The binder, an antibody Fv, covered a mostly helical surface of a DUF433 domain-containing protein from Flavobacterium. A cluster of glutamates lay on one side, glutamines and a short turn in the middle, and loops bearing a tyrosine and basic residues on the other side.

Target: MEFIEINPKIMIGKPVIKGTRITVEQIISMLAQGISIDEILEEYKGLTKPEVLACLQYAEKILEKTTTLDLDKIAS

Starting design: VH: EVQLVESGGGLVQPKGSLKLSCAASGFKLSDYIMNWVRQAPGKGLEWVARILRKSYGDVTYYADSVKDRFTISRDDSQSMLYLQMNNLKTEDTAMYYCVRSLFKYWGQGTSVTVSS VL: DIQMTQSPASLSASVGETVTITCRASGNIKGMLAWFQQKQGKSPQLLVYNAFNLADGVPSRFSGSGSGTQYSLKINSLQPEDFGSYYCQHRSLSSVTFGGGTKLEIK

A model of the two together, with the target as the first chain:
Amino acid sequence: MEFIEINPKIMIGKPVIKGTRITVEQIISMLAQGISIDEILEEYKGLTKPEVLACLQYAEKILEKTTTLDLDKIAS
Amino acid sequence: EVQLVESGGGLVQPKGSLKLSCAASGFKLSDYIMNWVRQAPGKGLEWVARILRKSYGDVTYYADSVKDRFTISRDDSQSMLYLQMNNLKTEDTAMYYCVRSLFKYWGQGTSVTVSS
Amino acid sequence: DIQMTQSPASLSASVGETVTITCRASGNIKGMLAWFQQKQGKSPQLLVYNAFNLADGVPSRFSGSGSGTQYSLKINSLQPEDFGSYYCQHRSLSSVTFGGGTKLEIK
Repeated sequence: MEFIEINPKIMIGKPVIKGTRITVEQIISMLAQGISIDEILEEYKGLTKPEVLACLQYAEKILEKTTTLDLDKIAS
Repeated sequence: EVQLVESGGGLVQPKGSLKLSCAASGFKLSDYIMNWVRQAPGKGLEWVARILRKSYGDVTYYADSVKDRFTISRDDSQSMLYLQMNNLKTEDTAMYYCVRSLFKYWGQGTSVTVSS
Repeated sequence: DIQMTQSPASLSASVGETVTITCRASGNIKGMLAWFQQKQGKSPQLLVYNAFNLADGVPSRFSGSGSGTQYSLKINSLQPEDFGSYYCQHRSLSSVTFGGGTKLEIK
């Protein structure tokens, strides 16, 4: 996946934006909090729009293998 | 440059009301989640309320301690954020801060004292 | 809502020492944790976002660590300007929660 890397020495091997310690999971969480892509780019320097969109693409690929899920069972 | 300036604090009796204002400049208020945070004298920070971006329908959320007594609102045309505080209690005594979505930008605060 | 338990409540240390402040969340917050510094009489200032990333202008002697439910702020080689209060924070769509704070006093 372009812009995304998995390195055991970085964030215990969680997917991150390449060259940072920002996980794909954290980007998804920020968007889910109602933070816009533009605000992420404005406030957290060093990120580009393609990098943020790559996090969404990564999440999309993970969801490809999902068949059906009960929303109550996804809640942690 | 982003600036947030609170006003409207003061002395008020219990069960009274007060409306706080926050003048925002240097950004388009409607594009951001806005928050109120308070700090009682000598105590820690407590989040009070937030209002989501205009494009999300200005949905509001409140801390349990103020729910049904406080109302957050904004006037995007005047770039003003508000906190309407009703049925005030002594435990609402605090410095009140206006804060932008990622908590990088804070106002200087406005002081509210609720005392008999 | 996620509850944040911060420890210690107060801490005294000498210039040049290393200190660690911890924050425990009541559930997995996925590194969505910030640290703030507040000097007496001032508004809080952001130090660390997303658990690990220093805000602009923050000295490298500050660092964040942790995962899941447990997070720490470490201050190496304490300087006189580091005294004040420190708060952790978690945000969700519907709520924001601060830790109870740690008052750091420099001997």

The structures and all effects on binding came from computational prediction, and none was measured. Numbering is sequential along each chain, and residues without a heavy-chain or light-chain label belong to the target.

In the first round, heavy-chain L102F + light-chain R91L was predicted to diminish binding sharply. The leucine, in CDR-H3, had rested against I35, E39 and E43, and the arginine, in CDR-L3, had made a backbone hydrogen bond with Q33. The variant could not be placed reliably on the target, so neither substitution could be singled out.

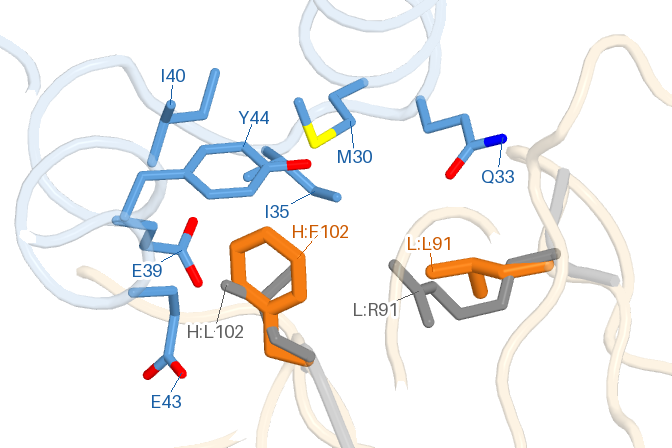
Heavy-chain L102F + light-chain R91L near Q33, I35, E39 and E43, with old side chains gray, new ones orange and target residues blue. These views use one predicted model apiece and draw its polar contacts as dashes; the text counts only contacts that most of the models share.

Light-chain Y49F left predicted binding essentially unchanged. Either ring at this framework position lay against Y44, suggesting that the hydroxyl added little. The starting design remained the current lead.

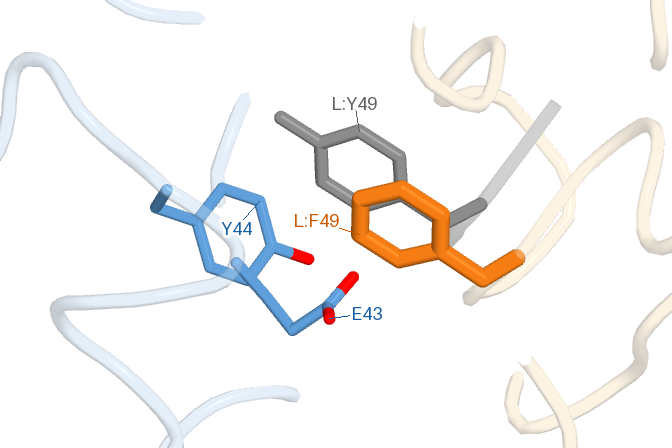
Light-chain Y49F beside E43 and Y44.

Heavy-chain R100Y + light-chain F52N gave a far poorer predicted binder. The CDR-H3 arginine had formed a salt bridge with E43, and the CDR-L2 phenylalanine had covered M11 and R21. The pair gave up both a complementary charge and a broad nonpolar face, and no trustworthy bound structure emerged.

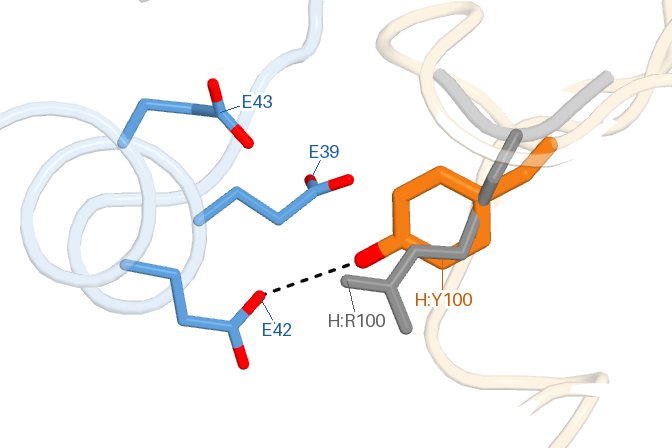
Heavy-chain R100Y with E39, E42 and E43.

With heavy-chain Y56F + light-chain S92T, the modelled interface held level. The CDR-H2 ring still sat on G34, where the lack of a side chain leaves backbone open to a flat partner. Threonine in CDR-L3, like serine, only grazed Q33.

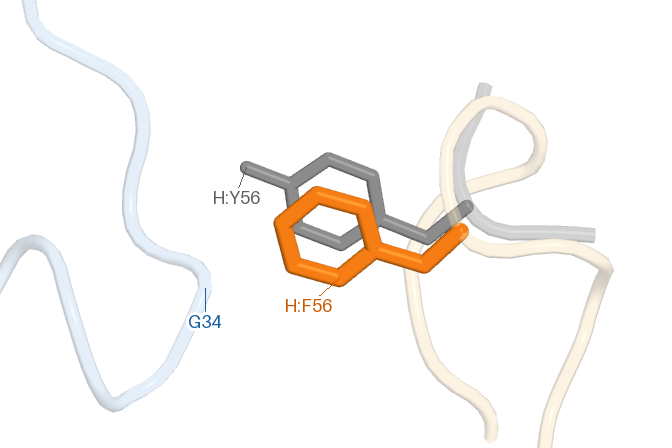
Heavy-chain Y56F next to G34.

The modelled interface improved with heavy-chain K104R + light-chain Y49M, which became the current lead. The CDR-H3 lysine had scarcely reached E43, whereas arginine lay against it and formed a salt bridge. Methionine kept the contact with Y44. Arginine's longer reach is a plausible explanation, although the two substitutions were not separated.

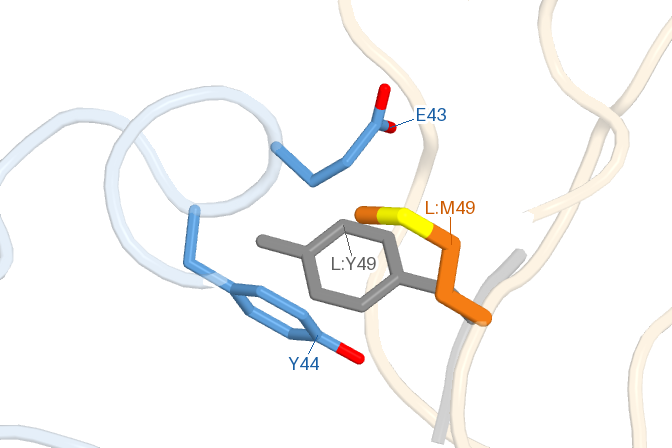
Light-chain Y49M alongside E43 and Y44.

Heavy-chain I33L + light-chain F52T was predicted to bind worse. Leucine in CDR-H1 still met G34, but the small threonine lost the ring's hold on M11 and R21. Hydrogen bonds from heavy-chain R53 to the G34 backbone and from the light-chain N50 backbone to Q26 also vanished, so the disturbance seemed to reach both chains.

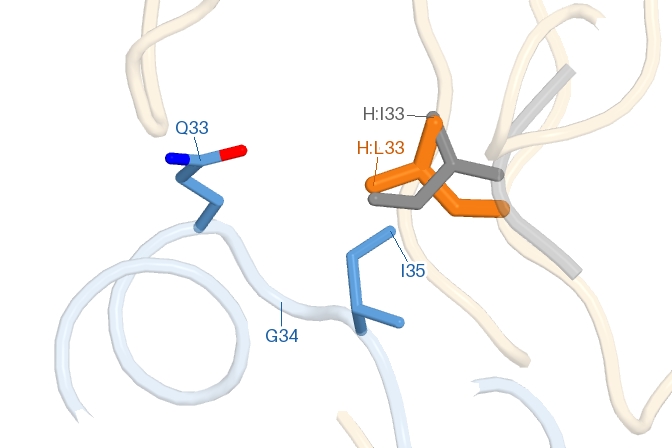
Heavy-chain I33L near Q33, G34 and I35.

Under heavy-chain R53I + R104K, the modelled interface deteriorated. The CDR-H2 arginine had hydrogen-bonded to the G34 backbone and leaned on S36, while isoleucine only brushed G34. The restored lysine touched E43 without a salt bridge and sat near K45, whose like charge may have repelled it.

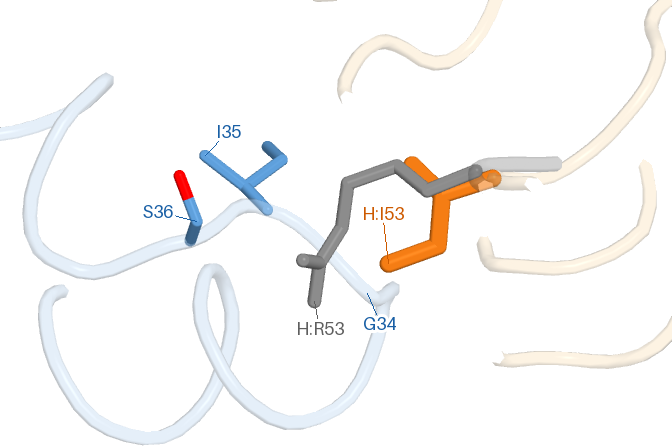
Heavy-chain R53I with G34, I35 and S36.

Heavy-chain R100P + L102F was predicted to bind far worse. In the current lead, heavy-chain R100 paired with E39 and E42, whereas proline made no lasting contact. Phenylalanine spread beyond the leucine's site to M30, I40 and Y44, and heavy-chain R53 gained a salt bridge with E39. These additions evidently did not offset the lost charge or any strain from proline and the larger ring.

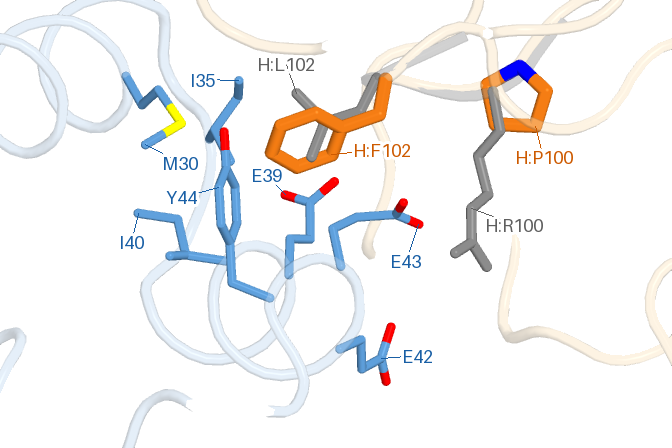
Heavy-chain R100P + L102F among M30, I35, E39, E42, E43 and Y44.

Heavy-chain R53S made little difference to predicted binding and was not kept. Serine gave up the contacts with G34 and S36, while light-chain N50 settled against Y44. The arginine's hydrogen bond thus looked dispensable, which suggests that the earlier R53I + R104K setback came from the lysine or from isoleucine's shape.

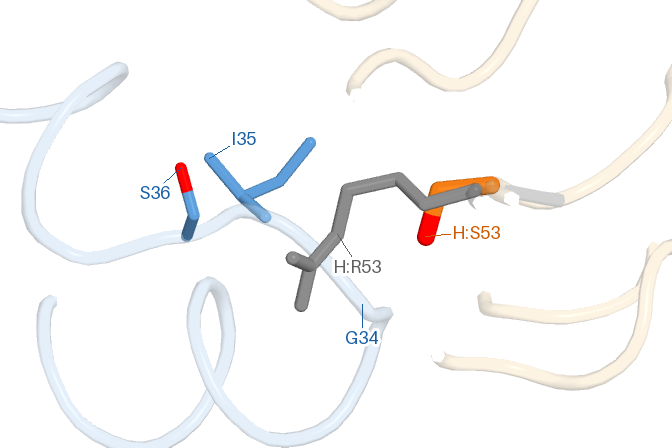
Heavy-chain R53S beside G34, I35 and S36.

Light-chain N53Y was predicted to boost binding and joined the current lead. Asparagine at this CDR-L2 position had touched only Y44. Tyrosine kept that contact, reached I22 and hydrogen-bonded to the K45 backbone, and light-chain N50 also met Y44. Tyrosine probably suited the site because its ring could cover nonpolar surface while its hydroxyl found a polar partner.

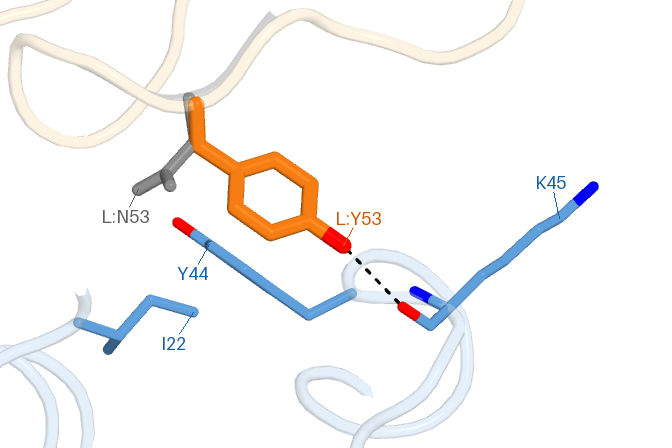
Light-chain N53Y with I22, Y44 and K45.

Heavy-chain D31R + Y56F produced a better predicted binder, and both substitutions were carried forward. Neither residue at the CDR-H1 position held a steady contact, and the ring stayed on G34. Light-chain G31 lost its backbone hydrogen bond to Q26, and light-chain M32 left S29. The contacts do not explain the gain, though replacing an acid with a base might suit this acidic surface from a distance.

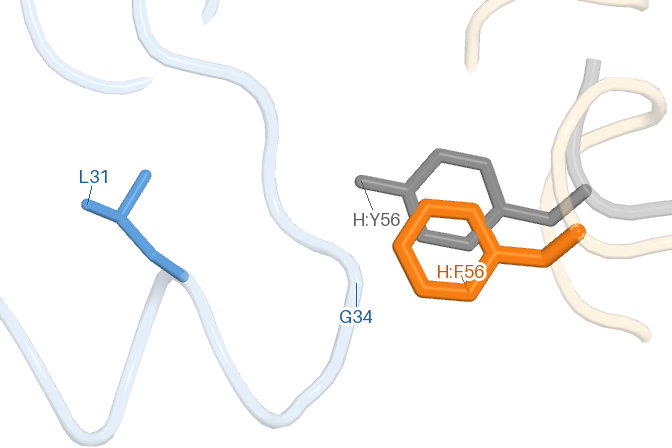
Heavy-chain Y56F near the target's L31 and G34.

The modelled interface deteriorated greatly with heavy-chain L52H + light-chain M49H. In CDR-H2, histidine skimmed G34 as well as Q33, which the leucine had just reached. The light-chain histidine met E43 and hydrogen-bonded to Y44. However, heavy-chain R100 lost its salt bridges with E39 and E43, and light-chain K30 its backbone hydrogen bond to Q26, perhaps outweighing the new contacts.

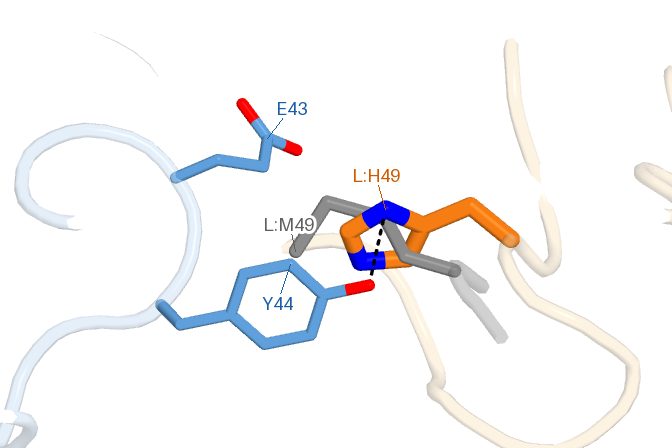
Light-chain M49H next to E43 and Y44.

Heavy-chain L52M + light-chain M49Y yielded a much poorer predicted binder. The methionine only skirted Q33 and G34. The restored tyrosine lay on Y44, but light-chain N50 and Y53 both left that residue, the latter turning to R21, and light-chain K30 lost a salt bridge with E25. The returning ring may have crowded its neighbours, although this round and the previous one also shared the loss of heavy-chain L52.

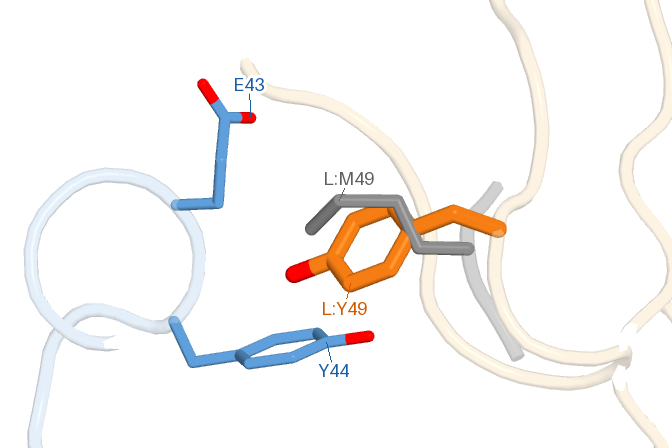
Light-chain M49Y with E43 and Y44.

Predicted binding stayed about the same with light-chain L93R, so the current lead kept its leucine. Arginine preserved the CDR-L3 contact with Q33 and added a hydrogen bond to the A32 backbone. Such a bond may gain little if it merely replaces one to water.

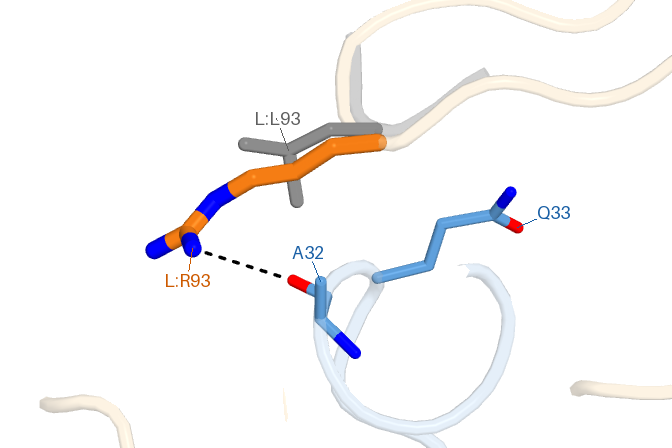
Light-chain L93R beside A32 and Q33.

Heavy-chain R53K + R100K was predicted to diminish binding. The CDR-H2 lysine kept the hydrogen bond to the G34 backbone but left S36. In CDR-H3, arginine had by now engaged E39, E42 and E43, whereas lysine held only E39, and heavy-chain Y32 lost its hydrogen bond to E42. Charge alone appeared insufficient, probably because arginine's broad guanidinium group can serve several carboxylates at once.

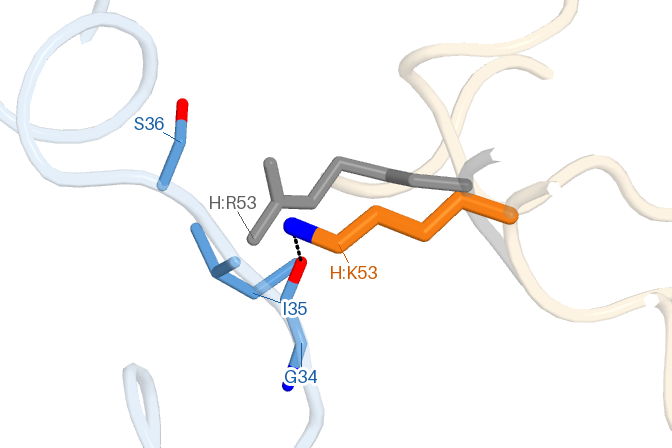
Heavy-chain R53K near G34, I35 and S36.

Heavy-chain F56W + light-chain S92T was predicted to bind about as well as the current lead and was set aside. Tryptophan rested on G34 as phenylalanine had, and threonine again hardly reached Q33. The larger ring seemed to find nothing more to hold.

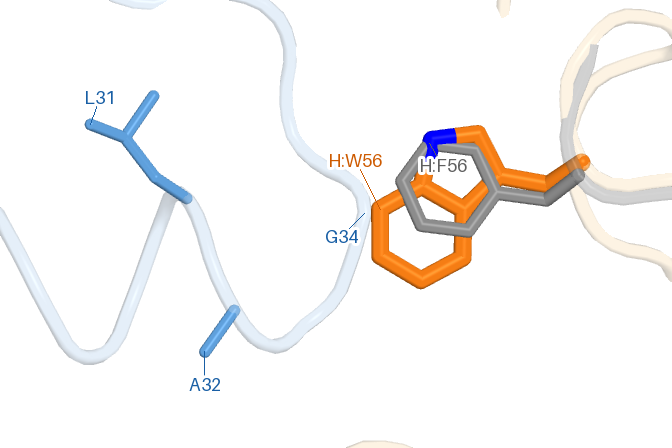
Heavy-chain F56W with the target's L31, A32 and G34.

Light-chain N50T had no clear effect on predicted binding and was not adopted. Threonine reproduced this CDR-L2 asparagine's contacts with Q26 and Y44, including the hydrogen bond to Y44. Light-chain G31, M32 and M49 picked up contacts with Q26, S29 and E43 respectively, without evident benefit.

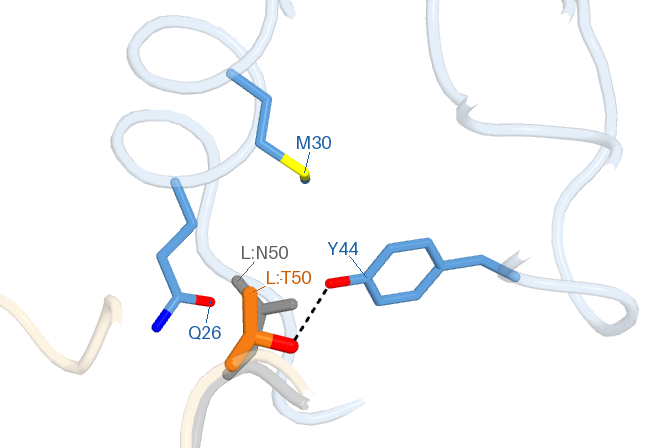
Light-chain N50T among Q26, M30 and Y44.

Light-chain G31T + D56S was predicted to bind worse. Threonine in CDR-L1 hydrogen-bonded to Q26, which glycine had only grazed, but light-chain K30 lost its backbone bond to the same glutamine. Serine gave up the CDR-L2 aspartate's contact with K45, and light-chain Y53 moved its backbone partner from G46 to K45. Losing either glycine's flexibility or an acid beside a lysine could have been responsible.

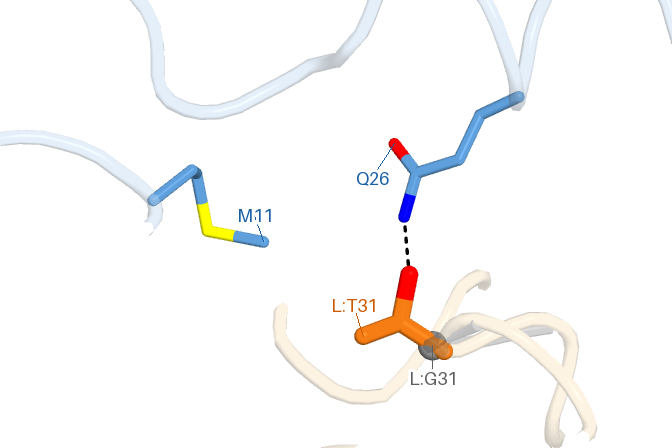
Light-chain G31T near M11 and Q26.

The best design overall combined heavy-chain D31R + Y56F + K104R with light-chain Y49M + N53Y. It was predicted to bind far better than the start, with a confidently modelled interface.

Final design: VH: EVQLVESGGGLVQPKGSLKLSCAASGFKLSRYIMNWVRQAPGKGLEWVARILRKSFGDVTYYADSVKDRFTISRDDSQSMLYLQMNNLKTEDTAMYYCVRSLFRYWGQGTSVTVSS VL: DIQMTQSPASLSASVGETVTITCRASGNIKGMLAWFQQKQGKSPQLLVMNAFYLADGVPSRFSGSGSGTQYSLKINSLQPEDFGSYYCQHRSLSSVTFGGGTKLEIK

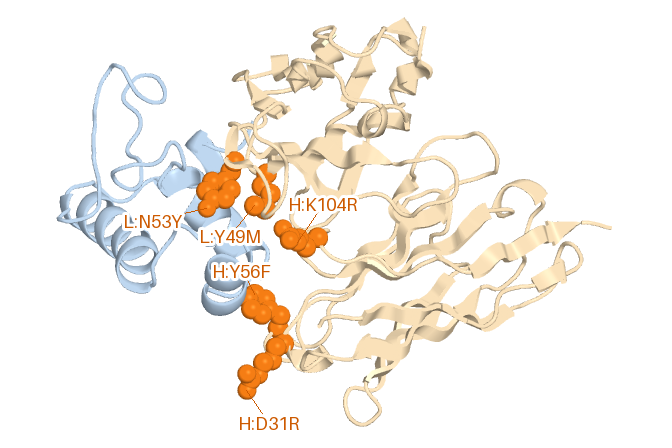
The whole final complex, with the target pale blue, the binder pale orange and side chains that differ from the start as orange spheres.

For this target, the predictions favor arginines facing the E39, E42 and E43 cluster, at heavy-chain positions 100 and 104, supported by hydrogen bonds from heavy-chain Y32 and S101 and by leucine at heavy-chain 102 against I35. Around I22 and Y44 they favor tyrosine at light-chain 53, the only gain traced to a single substitution, with methionine at light-chain 49 and a small polar residue at light-chain 50. Light-chain F52 over M11 and R21, K30 at E25 and D56 beside K45 completed the modelled interface. Near the G34 turn and Q33 there appears to be more freedom: all three aromatic residues tried at heavy-chain 56 fitted, as did serine at heavy-chain 53 and arginine at light-chain 93.

The predictions argue against replacing heavy-chain R100, even with lysine, enlarging heavy-chain L102, shrinking light-chain F52, or changing heavy-chain L52 together with putting a ring back at light-chain 49. Each warning rests on paired substitutions, so the individual causes remain uncertain. Added contacts did not by themselves improve predicted binding, and they are best judged alongside what happens to the glutamate salt bridges and the packing around Y44.